Mutating a nanobody against a Pseudomonas YafO family toxin

The target is a type II toxin-antitoxin system YafO family toxin from Pseudomonas.

Target sequence: MLPPYFGREAAYVRPQAAINAGLMHIHIAIPPTVFPEHRPQYDRTCPMGDPNGDAALVYTQGLYEEDRYSLIALLHPDAHARARRREIMDYLARVASRFRDKY

Starting nanobody, numbered sequentially along the chain like the target: QVQLAESGGGLVQPGGSLRLSCSASGGTSSILLMGWYRQAPGKQRELVASITMFKFPDTNYADSVKGRFTISRDNVEKRVYLEMNNLKPEDTAVYYCNALTLFGNYWGQGTQVTVSS

Here is the predicted structure of the unmutated complex.
Amino acid sequence: MLPPYFGREAAYVRPQAAINAGLMHIHIAIPPTVFPEHRPQYDRTCPMGDPNGDAALVYTQGLYEEDRYSLIALLHPDAHARARRREIMDYLARVASRFRDKY
Amino acid sequence: QVQLAESGGGLVQPGGSLRLSCSASGGTSSILLMGWYRQAPGKQRELVASITMFKFPDTNYADSVKGRFTISRDNVEKRVYLEMNNLKPEDTAVYYCNALTLFGNYWGQGTQVTVSS
């Protein structure tokens, strides 16, 4: 069971390198931000207009070993804006691809 | 389970400097983000500065401390530091170390910083 400050998980849908590398992210509520207590995890998202409350843990799942995961980075502050920057996402995709080449 | 120990608080005159330290022990490989919060009497706890605990660190600062405070870290030892320069009376507060992890959100006991003539 994940702590209540973990939010919705989703795959990155751009750039293509992130898609190919299986990059995933999960929203994180950074104090003082809190997800509403009764909101289920799949419905917990960080606001785009609040950079200090906008965090995403970036990870990938193994290609050959599906129970193995790599935690790659925490994008914060302003996780949505950072995820739109090509150079950041290409770097994270390379890290993820290297992991998935082995696992 | 992570335990945090702060040090470095004290009494200082306006314009002075202090350096806070925080050490993490226990399950420290699960730490995603460390930072400093502060709480003055009668006010809510507010973020001062944070730093991510990955290979490529990112920092965040409250607007009120930008240019005066610097957060840094030792990612191997899971230690964070707050260099506080040009201190003002409004910086007076209890400063808390925070570690956000895969398994829980942990707080130190706090260290008092008092900026007074």

Every complex here is a computer model, so the structures and binding outcomes are predictions, not measurements.

Step 1. Q: The binder's Leu100, in CDR3, packs against the target's Tyr5 and Ile28. What is the predicted binding consequence of Leu100 to Thr? A: Decline. Thr100 rests on the target's Ile30 instead, and although CDR3 gains backbone hydrogen bonds to Tyr5, the binder's Phe54 loses the target's Leu57. A short, polar side chain probably covers this hydrophobic patch less well. The starting design remains the running best.

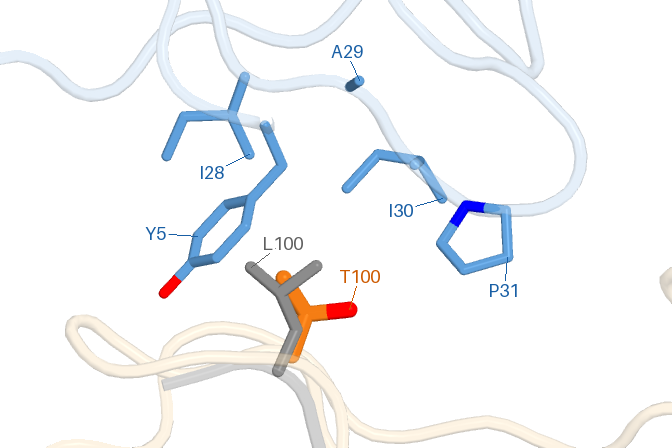
Leu100 to Thr, with the old side chain gray, the new one orange, and target residues including Tyr5, Ile28 and Ile30 blue. The close-ups each come from a single predicted structure, whose polar contacts are dashed; the text counts only contacts that most of the models share.

Step 2. Q: In the binder's CDR2, Phe54 lies against the target's Leu57 and the strand from Leu71 to Leu74, while Lys55 and Thr59 graze the target's Tyr91 and Pro77, respectively. What do Phe54 to Leu, Lys55 to Thr, Thr59 to Ile and Leu100 to Phe together do to predicted affinity? A: They reduce it sharply. The variant has no reliable modelled position on the target. Disturbing hydrophobic contacts in two loops at once may be too much, but no single mutation can be blamed, and none is kept.

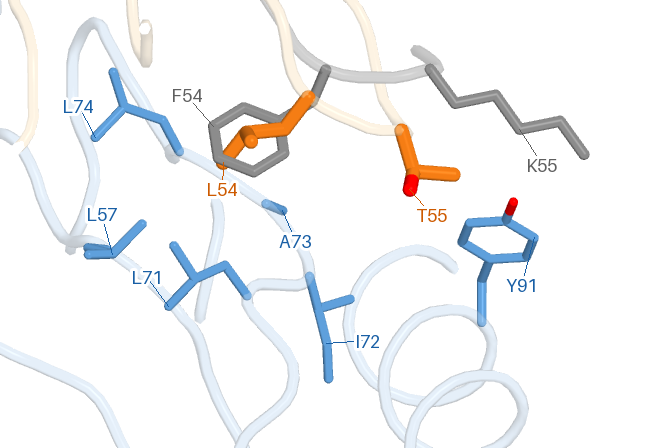
Phe54 to Leu and Lys55 to Thr, with the target's Leu57, Leu71 to Leu74, and Tyr91.

Step 3. Q: The binder's Asp58, in CDR2, forms a salt bridge with the target's Arg82. With Asp58 to Glu, is binding expected to be less or more avid than for the running best? A: About equally avid. Glu58 makes the same salt bridge, so the flexible arginine can presumably accommodate the extra methylene. Asp58 stays.

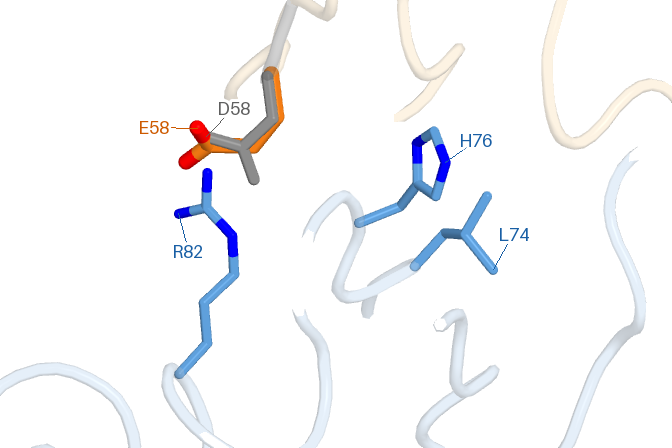
Asp58 to Glu, with the target's Leu74, His76 and Arg82.

Step 4. Q: The binder's Leu32, in CDR1, touches the target's Leu57. Does Leu32 to Glu damage the modelled interface? A: Yes, predicted binding suffers badly, and no convincing complex emerges. A carboxylate against a leucine would give up water without gaining a polar partner, which likely explains the loss. Leu32 stays.

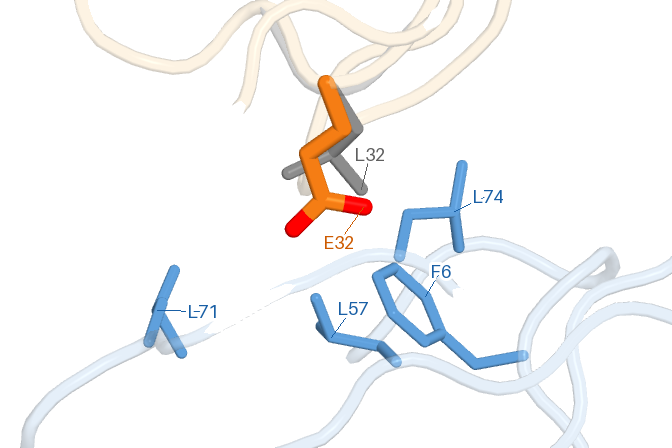
Leu32 to Glu, laid onto the earlier design's pose, with the target's Phe6, Leu57, Leu71 and Leu74.

Step 5. Q: The binder's Phe54 covers the target's Leu71 to Leu74 strand, and its Thr101, in CDR3, makes a backbone hydrogen bond to the target's Tyr5. Do Phe54 to Glu and Thr101 to Tyr reduce predicted affinity? A: Yes, greatly. The binder finds no dependable placement. Putting a charge on that hydrophobic strand is the likelier cause, though the bulky tyrosine could contribute. Both are dropped.

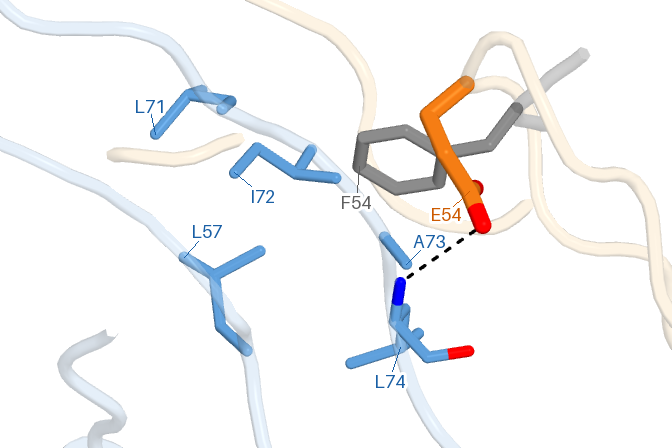
Phe54 to Glu, with the target's Leu57 and Leu71 to Leu74.

Step 6. Q: The binder's Phe54 spans the target's Leu57 and the neighboring strand. Which word describes the predicted effect of Phe54 to Trp alone? A: Decline. Trp54 keeps the target's Ala73 but otherwise shifts to Tyr91 and Leu92. The binder's Leu32, Thr52 and Asn60 lose their packing on the target's Leu57, Leu74 and His76, respectively. The larger ring seems to fit poorly and displace its neighbors, so Phe54 stays.

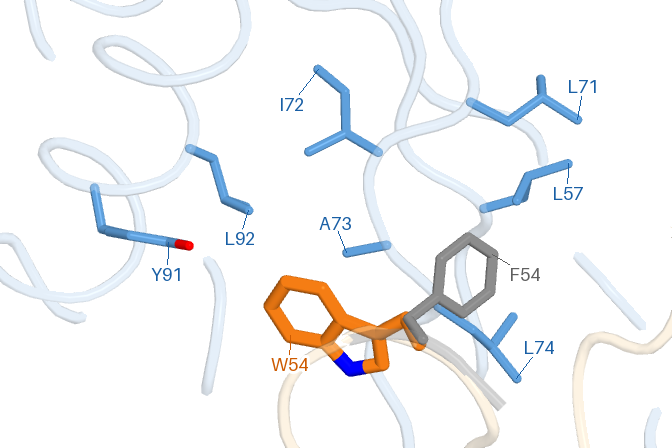
Phe54 to Trp, with the target's Leu57, Leu71 to Leu74, Tyr91 and Leu92.

Step 7. Q: In the binder's CDR1, Leu32 meets the target's Leu57, and Leu33 meets its Ile30 and Leu74. What do Leu32 to Ile and Leu33 to Val do to computed affinity? A: They lower it a great deal. Ile32 trades the target's Leu57 for Leu74, and Val33 only brushes Ile30. Both remain hydrophobic, so the trouble is probably shape at 32, reach at 33, or both. Neither is kept.

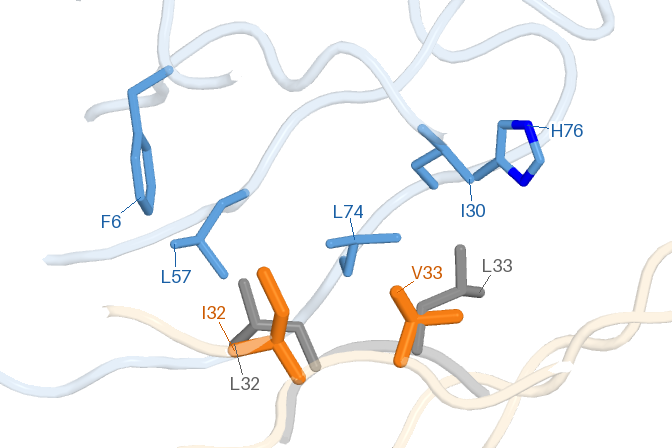
Leu32 to Ile and Leu33 to Val, with target residues including Ile30, Leu57 and Leu74.

Step 8. Q: The binder's Thr52, in CDR2, sits against the target's Leu74, which its Phe54 also touches. With Thr52 to Trp and Phe54 to Leu, is predicted binding less or more avid? A: Far less avid, with no trustworthy arrangement of the two proteins. Tryptophan may not fit where threonine does. However, Leu54 also appears in step 2, which ends the same way, so either mutation could be responsible. The running best is unchanged.

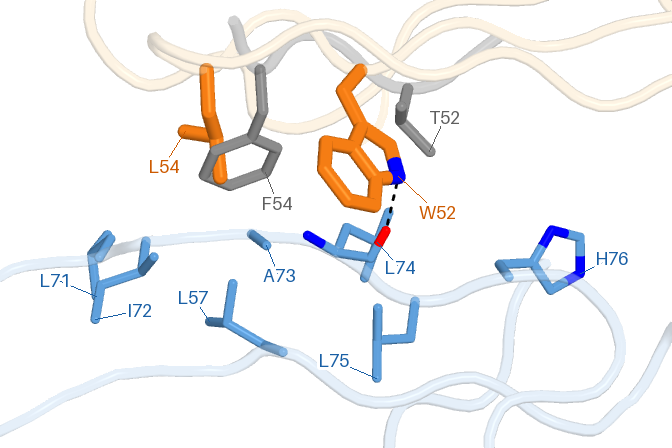
Thr52 to Trp and Phe54 to Leu, with the target's Leu57 and Leu71 to His76.

Step 9. Q: The binder's Thr101 bonds to the target's Tyr5 through its backbone. Does Thr101 to Ser harm the interface? A: No, predicted binding holds about level. The hydrogen bond survives, although the binder's Leu100 slips off the target's Ile28. A backbone bond presumably has little need of threonine's methyl group. Thr101 stays.

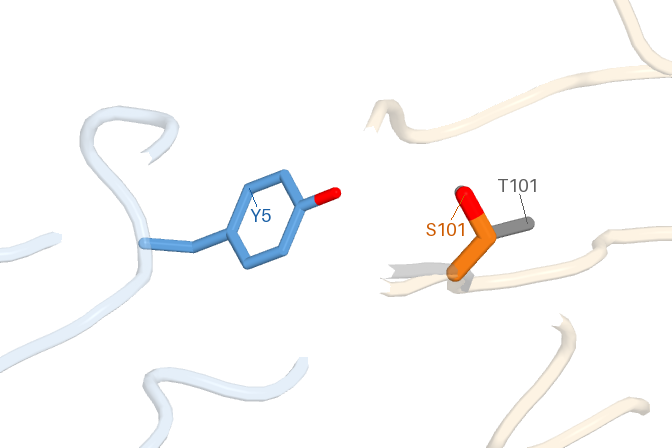
Thr101 to Ser, with the target's Tyr5.

Step 10. Q: The binder's Ser50, in CDR2, has only a glancing contact with the target's His76. Does Ser50 to Thr reduce expected affinity? A: No, it raises it. Thr50 still only skims His76, so the contacts do not explain the gain. Threonine's preference for strands might steady the base of the loop. This variant becomes the running best.

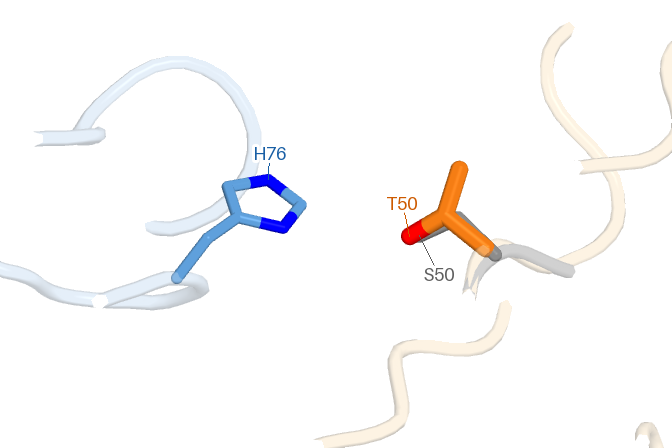
Ser50 to Thr, with the target's His76.

Step 11. Q: The binder's Leu32 rests on the target's Leu57, and its Phe56, in CDR2, on the target's Tyr91. What is predicted for Leu32 to Trp with Phe56 to Glu? A: Decline. Trp32 adds the target's Ile28 and Leu74, but Glu56 makes no lasting contact. The binder's Leu33 loses the target's Ile30, Phe54 loses Leu74, and the salt bridge to Arg82 breaks. Crowding by the ring or lost packing on Tyr91 could each account for this. Both mutations are dropped.

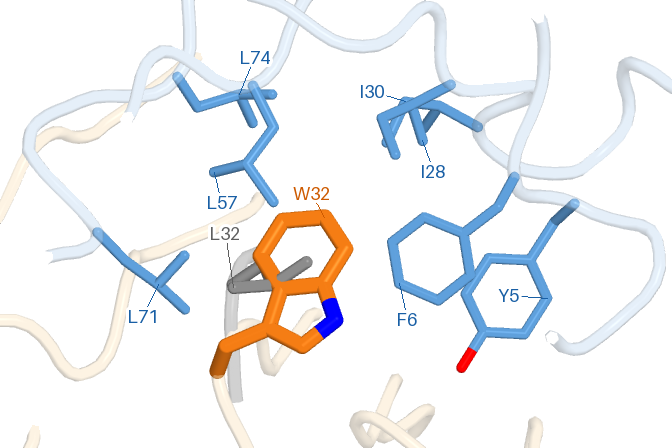
Leu32 to Trp, with target residues including Ile28, Ile30, Leu57 and Leu74.

Step 12. Q: The binder's Phe54 covers the target's Leu71 to Leu74 strand, Lys55 grazes the target's Tyr91, Phe56 packs on it, and Asn105, in CDR3, lies against the target's Tyr5. What do Phe54 to Ile, Lys55 to Gly, Phe56 to Leu and Asn105 to Leu do to predicted affinity? A: They raise it. Ile54 packs on just Ala73, Gly55 lightly touches Ile72 and Ala73, and Leu56 keeps Tyr91. Leu105 holds Tyr5 and takes over the target's Pro31 from the binder's Trp107. A slimmer, more flexible CDR2 may settle better against the strand, and leucine may suit Pro31, but the credit cannot be divided. All four enter the running best.

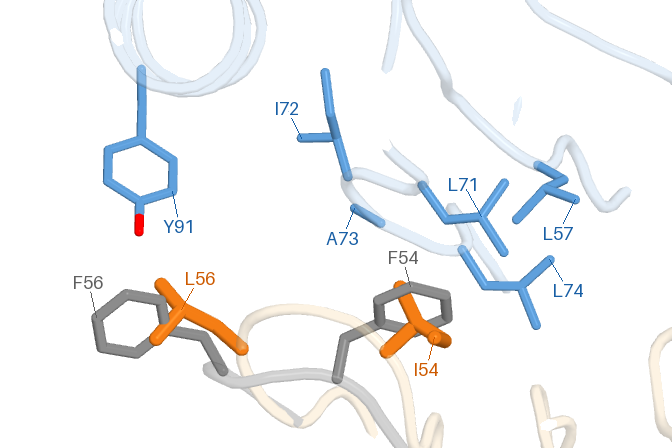
Phe54 to Ile and Phe56 to Leu, with the target's Leu57, Leu71 to Leu74, and Tyr91.

Step 13. Q: The binder's Leu32 touches the target's Leu57, and Asp58 pairs with the target's Arg82. In CDR3, Leu102 meets the target's Leu71, and Leu105 its Tyr5 and Pro31. With Leu32 to Tyr, Asp58 to Gly, Leu102 to Ile and Leu105 to Ile, is modelled binding less or more avid? A: Less avid. Tyr32 spreads onto the target's Phe6, Ile28 and Leu74, and Ile102 also reaches Phe6. But Gly58 has no side chain to bond with Arg82, Ile105 loses Pro31, and the binder's Leu100 leaves Tyr5 and Ile28 for Ile30. These losses apparently outweigh the new packing, and no mutation is kept.

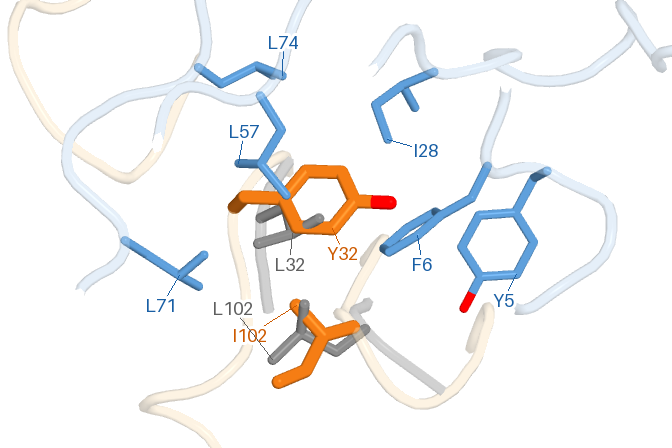
Leu32 to Tyr and Leu102 to Ile, with target residues including Phe6, Ile28, Leu57 and Leu71.

Step 14. Q: The binder's Leu102 leans on the target's Leu71. Does Leu102 to Val damage the interface? A: No, binding is expected to stay about the same. Val102 makes only faint contact with Leu71 and nearby residues, while the binder's Ile54 gains the target's Leu74 and Leu100 gains Ile30. Either those gains compensate or this position contributes little. Leu102 stays.

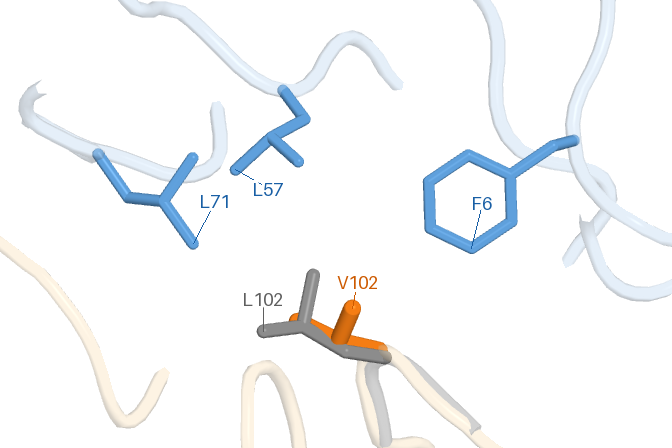
Leu102 to Val, with the target's Phe6, Leu57 and Leu71.

Step 15. Q: The binder's Leu32 contacts the target's Leu57, Gly55 skims its Ile72 and Ala73, Leu56 meets its Tyr91, and Leu105 its Tyr5 and Pro31. Do Leu32 to Ile, Gly55 to Pro, Leu56 to Pro and Leu105 to Phe reduce computed affinity? A: Yes, steeply. Pro55 gains a backbone hydrogen bond with the target's Leu74, and Phe105 keeps the old partners, but Ile32 loosens from Leu57 and Pro56 leaves Tyr91. Consecutive prolines may distort CDR2. Ile32, shared with step 7, is also suspect. All four are dropped.

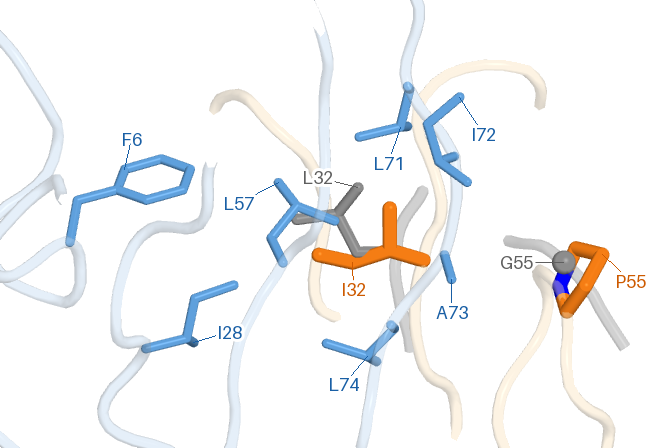
Leu32 to Ile and Gly55 to Pro, with target residues including Ile28, Leu57 and Leu74.

Step 16. Q: The binder's Leu33 packs against the target's Ile30 and Leu74, and Asp58 both packs against and forms a salt bridge with the target's Arg82. What is predicted for Leu33 to Ile with Asp58 to Ser? A: Improvement. Ile33 keeps both partners and adds the target's His76. Ser58 hydrogen-bonds to Arg82 and to the backbone of His76. Fuller packing and a well-placed hydroxyl may together more than replace the salt bridge, though neither mutation is tested alone. Both enter the running best.

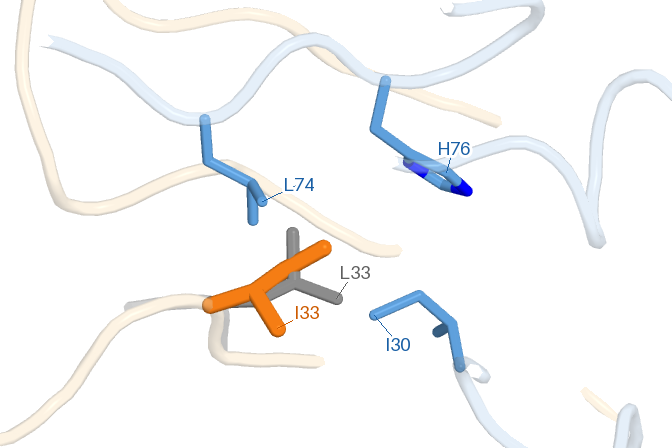
Leu33 to Ile, with the target's Ile30, Leu74 and His76.

The design from step 16 is the best overall. It has a confidently modelled interface and is predicted to bind far better than the start. It carries Leu33 to Ile, Ser50 to Thr, Phe54 to Ile, Lys55 to Gly, Phe56 to Leu, Asp58 to Ser and Asn105 to Leu.

Final sequence: QVQLAESGGGLVQPGGSLRLSCSASGGTSSILIMGWYRQAPGKQRELVATITMIGLPSTNYADSVKGRFTISRDNVEKRVYLEMNNLKPEDTAVYYCNALTLFGLYWGQGTQVTVSS

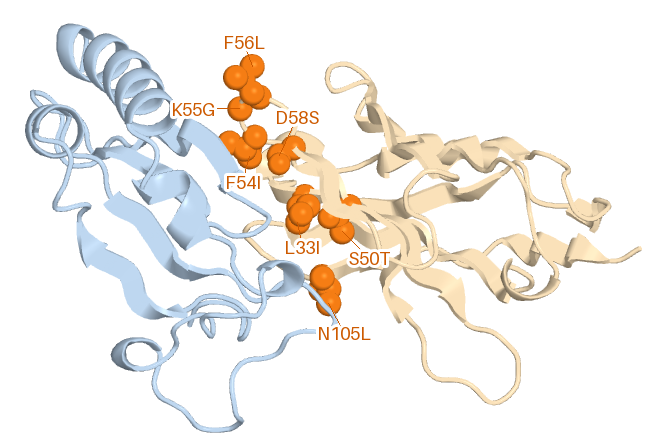
The whole final complex, with the target pale blue, the binder pale orange, and side chains that differ from the start as orange spheres.

What does this target want from a binder? The predictions favor medium-sized aliphatic side chains on its hydrophobic surface. The binder's Leu32 covers the target's Leu57, Ile33 covers Ile30, Leu74 and His76, and Leu100 covers Tyr5, Ile28 and Ile30. In CDR2, Ile54 packs on the target's Leu71 and Ala73 and makes a backbone hydrogen bond with Leu74, while Leu56 meets Tyr91. Threonine is favored at 50 and glycine accompanies a gain at 55. The binder's Thr52 rests on the target's Leu74, and Leu105 on Pro31.

Around this core, the models favor hydrogen bonds. The binder's position 58 seems to need a polar partner for the target's Arg82, though not necessarily a charged one. The framework's Tyr37 and Asn60, never varied, bond to the target's Pro31 backbone and Asn52, respectively. The backbone at binder positions 101 and 104 holds the target's Tyr5, and slightly smaller side chains are tolerated at 101 and 102.

The predictions disfavor glutamate at binder position 32, tryptophan at 54 and threonine at 100, each tested alone. Combined mutations also cast doubt on isoleucine or aromatic rings at 32, valine at 33, tryptophan at 52, leucine at 54, glutamate at 54 or 56, glycine at 58, and prolines at 55 and 56. In these models, a side chain that touches more of the target is no advantage if its neighbors lose their hold.